# Mutating an antibody Fv against a staphylococcal helix-turn-helix regulator

The target is a helix-turn-helix transcriptional regulator from Staphylococcus.

Target sequence: MNIKARRKEINVALANRETNLKQVSKEIGMSPTNLYNIVGDKPTLKGALKLAKYLDGQLEDYFEIDIEE

Starting Fv, numbered sequentially along each chain: VH: EVQLQESGPGLVKPSETLSLTCTVSGDSLSKYLLNWIRQPPGRALEWMGYILSEGYSVYSLSLRSRITISRDTSKNQYSLRLSSVTAADTAMYYCALTRKSRLSTDYWGQGTTVTVSS VL: DIVLTQSPSSLSASVGDRVTITCRASESLNPSRSKLMHWFQQKPGKAPKLLIYLLSRLQSGVPSRFSGSGSGTDFTLTISSLQPEDFATYYCQQSGFTPATFGQGTKLEIK

Backbone model:
Amino acid sequence: MNIKARRKEINVALANRETNLKQVSKEIGMSPTNLYNIVGDKPTLKGALKLAKYLDGQLEDYFEIDIEE
Amino acid sequence: EVQLQESGPGLVKPSETLSLTCTVSGDSLSKYLLNWIRQPPGRALEWMGYILSEGYSVYSLSLRSRITISRDTSKNQYSLRLSSVTAADTAMYYCALTRKSRLSTDYWGQGTTVTVSS
Amino acid sequence: DIVLTQSPSSLSASVGDRVTITCRASESLNPSRSKLMHWFQQKPGKAPKLLIYLLSRLQSGVPSRFSGSGSGTDFTLTISSLQPEDFATYYCQQSGFTPATFGQGTKLEIK
Repeated sequence: MNIKARRKEINVALANRETNLKQVSKEIGMSPTNLYNIVGDKPTLKGALKLAKYLDGQLEDYFEIDIEE
Repeated sequence: EVQLQESGPGLVKPSETLSLTCTVSGDSLSKYLLNWIRQPPGRALEWMGYILSEGYSVYSLSLRSRITISRDTSKNQYSLRLSSVTAADTAMYYCALTRKSRLSTDYWGQGTTVTVSS
Repeated sequence: DIVLTQSPSSLSASVGDRVTITCRASESLNPSRSKLMHWFQQKPGKAPKLLIYLLSRLQSGVPSRFSGSGSGTDFTLTISSLQPEDFATYYCQQSGFTPATFGQGTKLEIK
């Protein structure tokens, strides 16, 4: 399973909430570095689920999930 | 190989808390999500929630206010707690493993019946 | 929540028949979510057994007479030549949206 952040959708959602990743990291109990990795090159399923929940959305709204064949 | 077994009281009084345990053996838990899924008599399967090997839980919205799924990694045990039960919570309860690489639910326990009755 | 509606709710068929069970989603599933469709068989008194995962892939140990297909709103399970051991209830499941949801089931009876 490969997880990739939909950065544009995440950035729009952050802007709509008038917040940023550093503030979100405090609210969901994650280091800023870890959250930057989640939305960058090293997403984890747990991190993706936590961010999507914070943004009041479905996992696939903010992350692309590819099942390798 | 992979084995799951549900256990807990078969009878629970209305308004009390339903509490079940799932014991898992035969593989690394990091490969899986552990689900709780129930089936009322003669009715469809209902997904209740899952827990990641890292301890993070995701719940059905309809049950979110009453449900807790947790794990004890030292014992390869998972717990389901469902508070404030009514007759509508009478069902067969299953634990089941979803393989993260496929998001498919490959392994199921035998199930345990819980009846909510005075 | 995604509602999955199965058709028919029950049927009787003879050994050797081709059987098709349909599963309709309450909204269209994009291609990646359409792949996250699974089928289960449940015999009386037993836990469900995975038959088909990722839309069309056979689980290990499942006979090749079972196949799955579909996209968007419409999904099918096909049994190409019904056998006596195939009487059971069949469920579709989607896992592309949270919560994962099951169809209401299709009871297949063998004549």

All structures here are computed, and each binding outcome is judged from those models rather than measured.

## The light-chain loops

Mutating light phenylalanine 97 to tryptophan and light threonine 98 to glutamate is predicted to be strongly deleterious. In the parent, Phe97 rests against target Gln58 and Thr98 hydrogen-bonds to it through its own backbone. The mutant has no reliably modelled binding mode.

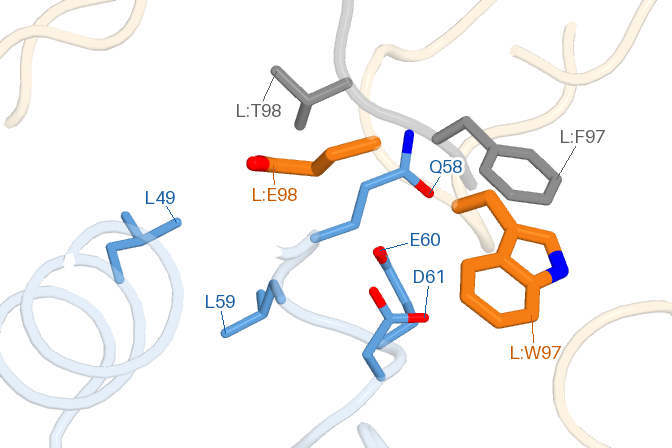
Light Trp97 and Glu98 near target Gln58, Leu59 and Glu60, with old side chains gray, new ones orange and target residues blue. Only one of the repeated predictions is pictured each time, with dashes for its possible hydrogen bonds; the text follows the consensus of the predictions, so the two can differ.

Changing light leucine 54 to proline and light phenylalanine 97 to leucine is also predicted to be strongly deleterious. The original residues contact target Ile67 and Gln58, respectively. Proline may distort CDR-L2, but the mutant's placement is uncertain and either mutation could be responsible.

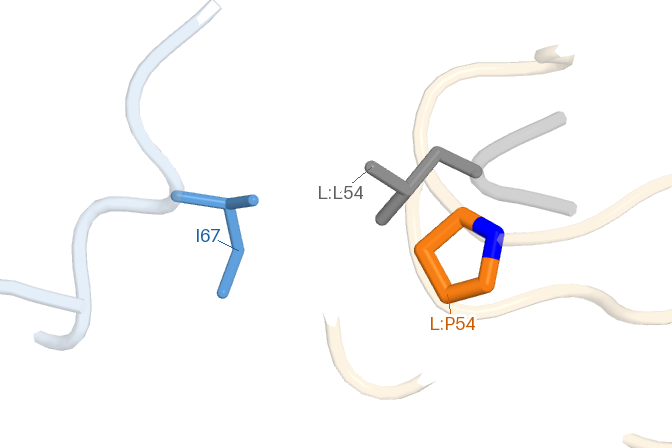
Light Pro54 overlaid on the parent's pose beside target Ile67.

For light arginine 33 to lysine with light leucine 54 to valine, the prediction is again strongly deleterious. Arg33 lies against target Glu60, and Leu54 against target Ile67. Both replacements shorten the reach, though no dependable complex emerges to show whether that matters.

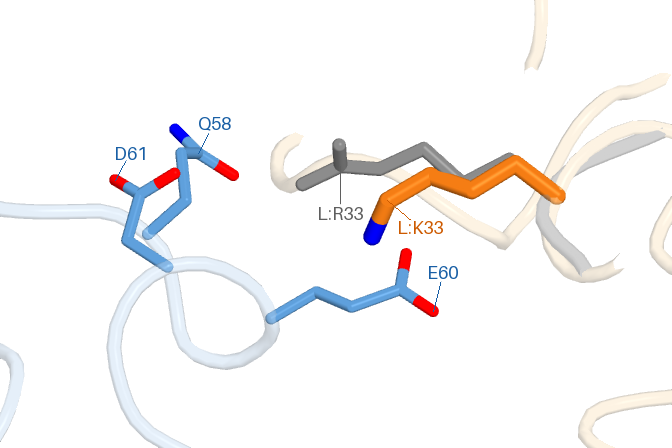
Light Lys33 overlaid on the parent's pose near target Gln58, Glu60 and Asp61.

Alone, light threonine 98 to glutamate is predicted to be strongly deleterious. The parent's bond to target Gln58 uses backbone atoms that glutamate also has, so it does not explain why this mutant cannot be placed reliably.

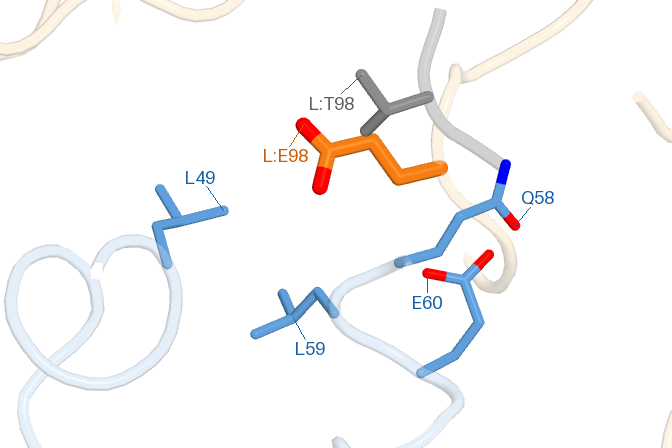
Light Glu98 near target Gln58, Leu59 and Glu60.

Light proline 99 to serine is predicted to be strongly beneficial, and this mutant becomes the parent. Proline has no consistent contact and serine only grazes target Gln58, but the wider interface shifts. Heavy Val58 now meets target Leu49, and heavy Lys100 meets target Met1 and Leu45. Light Phe97 leaves target Gln58 for a hydrophobic patch, light Thr98 loses its backbone bond to Gln58, and light Arg57 loses its salt bridge to target Glu69. Removing proline's backbone constraint plausibly lets CDR-L3 settle differently.

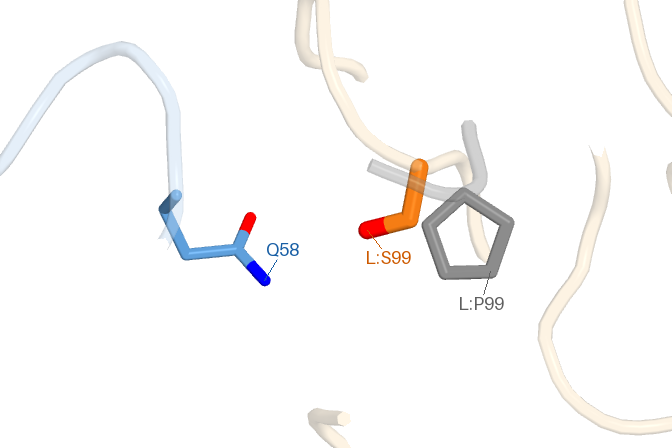
Light Ser99 beside target Gln58.

## CDR-H2 and CDR-L3 at the target's helices

Heavy leucine 52 to tyrosine is predicted to be strongly deleterious. Leucine fits against target Leu45 and Lys46, and the mutant lacks a trustworthy pose. A large, rigid ring may be too much for the space beside this helix.

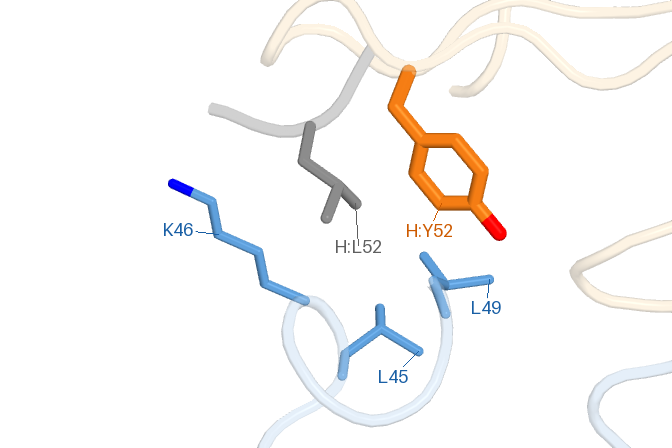
Heavy Tyr52 near target Leu45, Lys46 and Leu49.

On this parent, light threonine 98 to glutamate is predicted to be neutral and is not retained. Both residues contact target Gln58 and hydrogen-bond to the backbone of target Leu59. Glutamate adds packing against Leu59, while heavy Val58 loses target Leu49. The same mutation fares very differently with serine in place of proline next door.

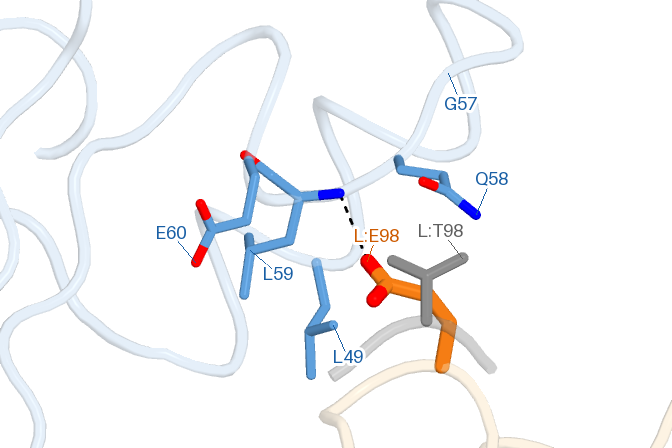
Light Glu98 beside target Gly57, Gln58, Leu59 and Glu60.

## The target's acidic tail and hydrophobic patch

The prediction for light arginine 57 to serine is deleterious. Arginine lies along target Glu69 and hydrogen-bonds to its backbone. Serine, presumably too short, makes no lasting contact, and light Leu54 also loses target Glu68.

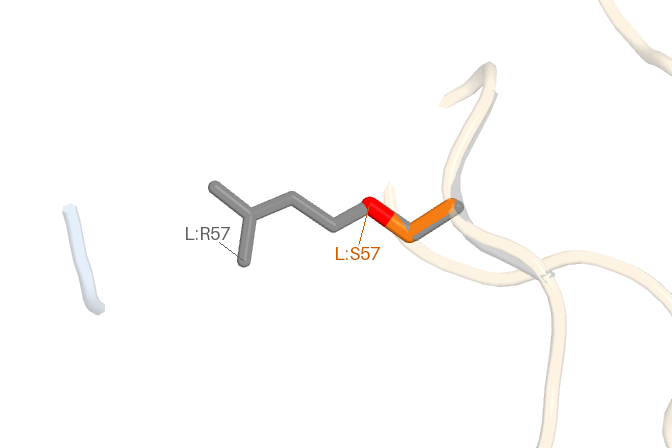
Light Ser57 with the parent overlaid on the mutant's pose and no target residue close enough to draw.

Combining heavy leucine 103 to isoleucine with light arginine 57 to histidine is predicted to be neutral, so the parent stays. Isoleucine preserves the packing on target Ile67, but histidine gives up target Glu69. Heavy Leu52 also loses target Leu45, and heavy Arg102 loses its salt bridge to target Glu68. The contacts do not explain why these losses are tolerated.

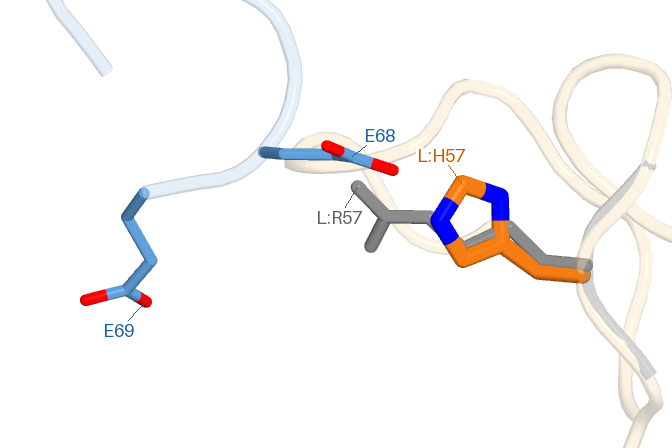
Light His57 near target Glu68 and Glu69.

Heavy glutamate 54 to proline plus light arginine 57 to glycine is predicted to be strongly deleterious. Glu54 only brushes target Lys46, whereas Arg57 holds target Glu69. Both replacements could disturb loop shape, but the resulting complex is too uncertain to interpret.

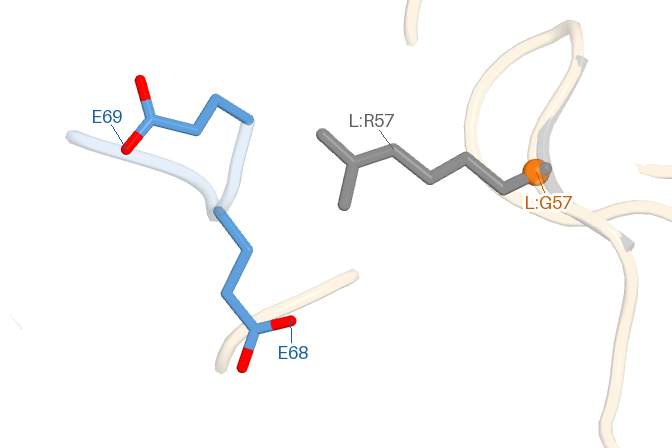
Light Gly57 overlaid on the parent's pose near target Glu68 and Glu69.

By itself, light phenylalanine 97 to tryptophan is predicted to be neutral and is not carried forward. Phenylalanine already covers target Met1, Leu45, Leu59 and Ile65. Tryptophan keeps these and reaches target Glu60, suggesting that either ring serves this hydrophobic patch.

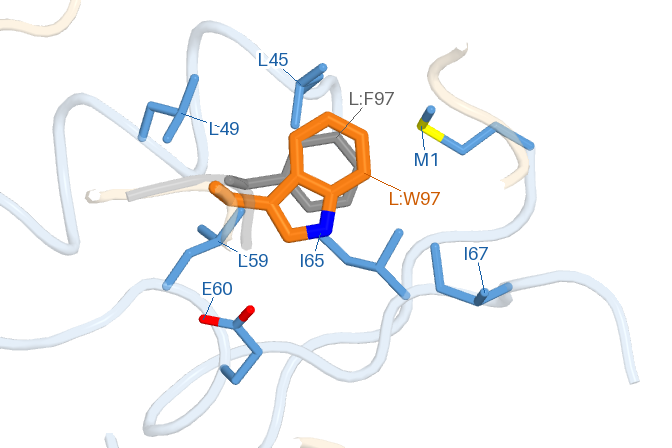
Light Trp97 among target Met1, Leu45, Leu59, Glu60 and Ile65.

A mutant with heavy glutamate 54 to aspartate and light arginine 57 to glutamate is predicted to be strongly deleterious. Asp54 still only brushes target Lys46. Glu57 loses hold of target Glu69, and target Glu68 loses both its salt bridge with heavy Arg102 and its packing with light Leu54. Repulsion from the acidic tail is plausible, although aspartate may contribute.

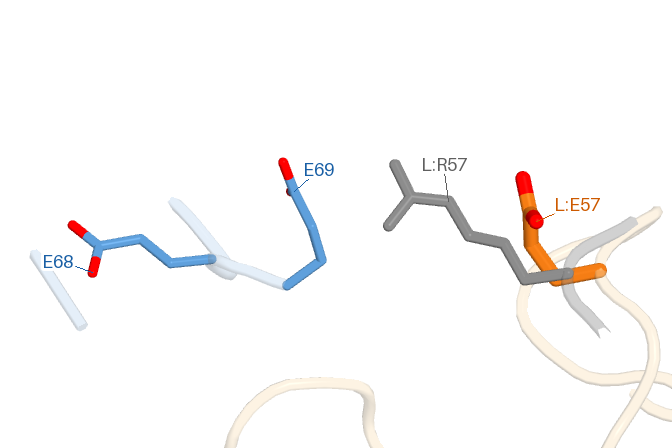
Light Glu57 near target Glu68 and Glu69.

## CDR-L1 and CDR-L3 around target Glu60

Light serine 32 to arginine is predicted to be neutral, leaving the parent unchanged. Serine has no stable contact, while arginine reaches far enough to hydrogen-bond to the backbone of target Ile65. Light Leu54 loses target Ile67, which may cancel the gain.

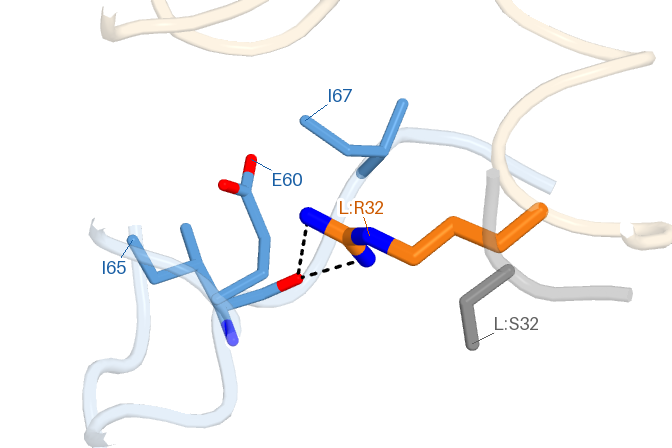
Light Arg32 near target Glu60, Ile65 and Ile67.

Pairing light serine 32 to arginine with light lysine 35 to arginine is predicted to be beneficial, and both enter the parent. Arg32 makes the backbone bond to target Ile65 and now also a salt bridge to target Glu60. Arg35 bonds to the backbone of target Glu68, just as lysine does. Since Arg32 alone changes little, Arg35 makes the difference in this pair, perhaps by positioning the loop for the salt bridge.

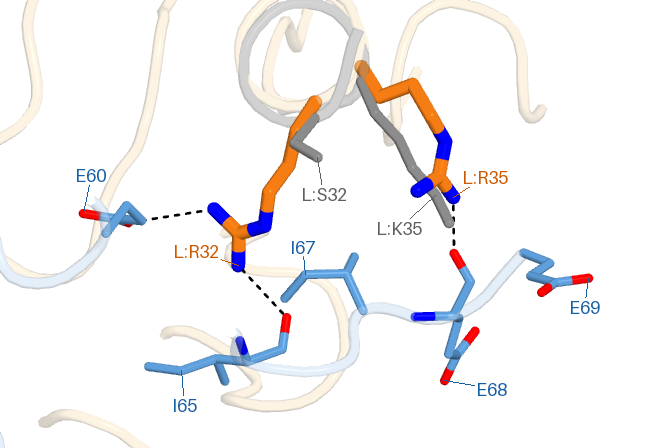
Light Arg32 and Arg35 near target Glu60, Ile65 and Glu68.

Light phenylalanine 97 to tryptophan with light threonine 98 to glutamate is now predicted to be beneficial, and this mutant becomes the parent. Trp97 keeps the hydrophobic patch and adds target Glu60. Glu98 keeps threonine's contacts and adds packing on target Leu59. Light Arg32 gains contact with target Ile67, while light Leu36 eases off that residue and heavy Val58 eases off target Leu49. This pair is strongly deleterious in the starting model, so its value appears to depend on the intervening light-chain mutations.

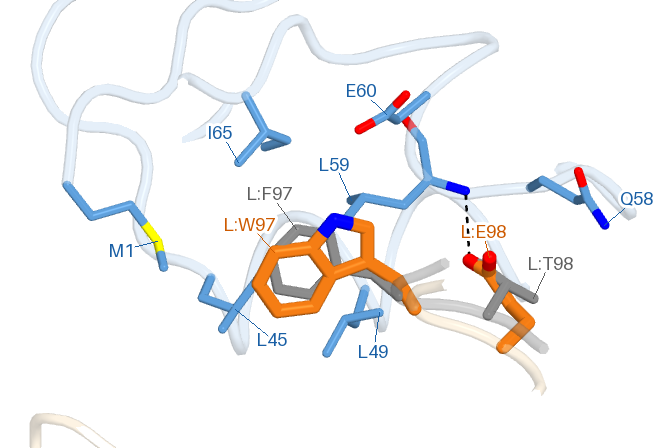
Light Trp97 and Glu98 among target Met1, Leu45, Gln58, Leu59, Glu60 and Ile65.

## CDR-H2 and the edge of CDR-L1

Together, heavy glutamate 54 to aspartate and heavy tyrosine 56 to phenylalanine are predicted to be strongly deleterious. Asp54 sits more firmly against target Lys46, and Phe56 retains tyrosine's contacts with target Lys46, Leu49 and Lys50. Farther away, light Trp97 loses target Glu60, and light Arg32 leaves target Ile67 and lies near target Arg6. That like-charge approach or the missing hydroxyl could matter, but neither mutation is tested alone.

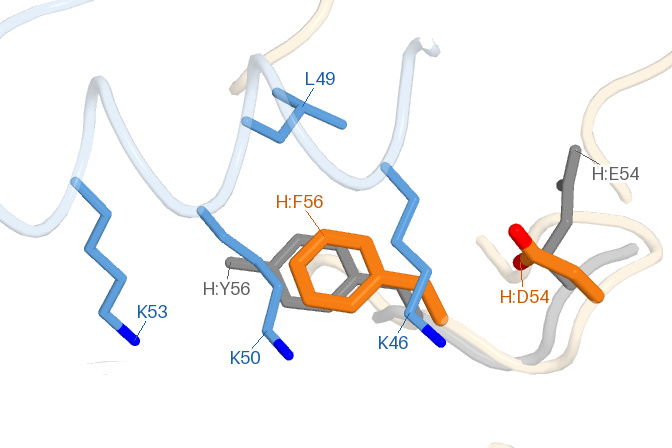
Heavy Asp54 and Phe56 near target Lys46, Leu49, Lys50 and Lys53.

Heavy valine 58 to tyrosine with light leucine 36 to phenylalanine is likewise predicted to be strongly deleterious. Tyr58 trades a glancing contact with target Leu49 for one with target Lys53. Phe36 packs against target Ile67, which leucine only skims, but heavy Leu103 and light Arg32 both lose it. Arg32 also nears target Arg6, and heavy Arg102 loses its packing on target Glu68. The added bulk may displace useful neighbors.

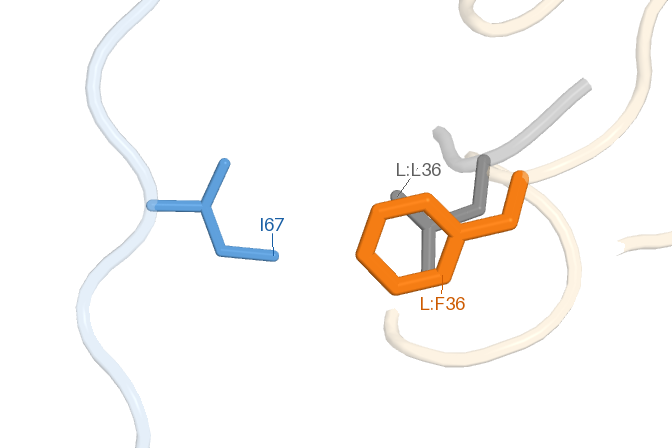
Light Phe36 beside target Ile67.

## The whole interface

The best design carries light Arg32, Arg35, Trp97, Glu98 and Ser99. Its interface is confidently modelled, and it is predicted to bind far better than the starting Fv.

Final sequence: VH: EVQLQESGPGLVKPSETLSLTCTVSGDSLSKYLLNWIRQPPGRALEWMGYILSEGYSVYSLSLRSRITISRDTSKNQYSLRLSSVTAADTAMYYCALTRKSRLSTDYWGQGTTVTVSS VL: DIVLTQSPSSLSASVGDRVTITCRASESLNPRRSRLMHWFQQKPGKAPKLLIYLLSRLQSGVPSRFSGSGSGTDFTLTISSLQPEDFATYYCQQSGWESATFGQGTKLEIK

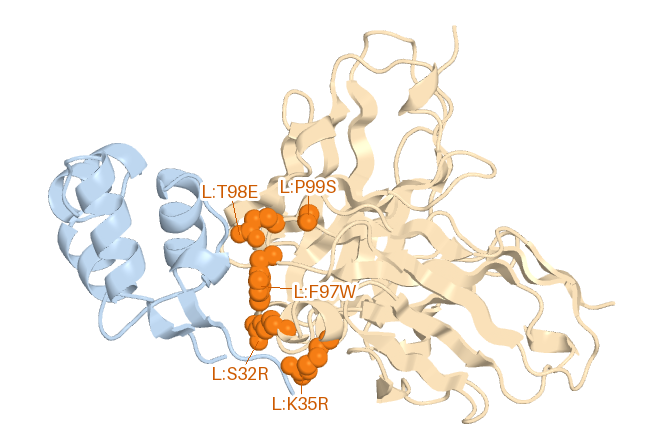
The final complex, with the target pale blue, the binder pale orange and side chains that differ from the start as orange spheres.

The predictions favor an aromatic residue at light 97 over target Met1, Leu45, Leu59 and Ile65, supported by serine rather than proline at light 99. Tryptophan 97 with glutamate 98 is favored once that serine and the CDR-L1 arginines are present.

Around target Glu60, Glu68 and Glu69, the models favor long, positive hydrogen-bond donors: arginines at light 32, 35 and 57, with heavy Ser101 and Arg102 also holding Glu68. Aliphatic residues at heavy 103 and light 54 cover target Ile67, while heavy Leu52, Tyr56 and Lys100 line the target helix running from Leu45 to Lys50.

The predictions argue against tyrosine at heavy 52 and serine at light 57. On the less certain evidence of paired mutations, they also discourage glutamate or glycine at light 57, proline at position 54 of either chain, phenylalanine at heavy 56, and bulky rings at heavy 58 and light 36.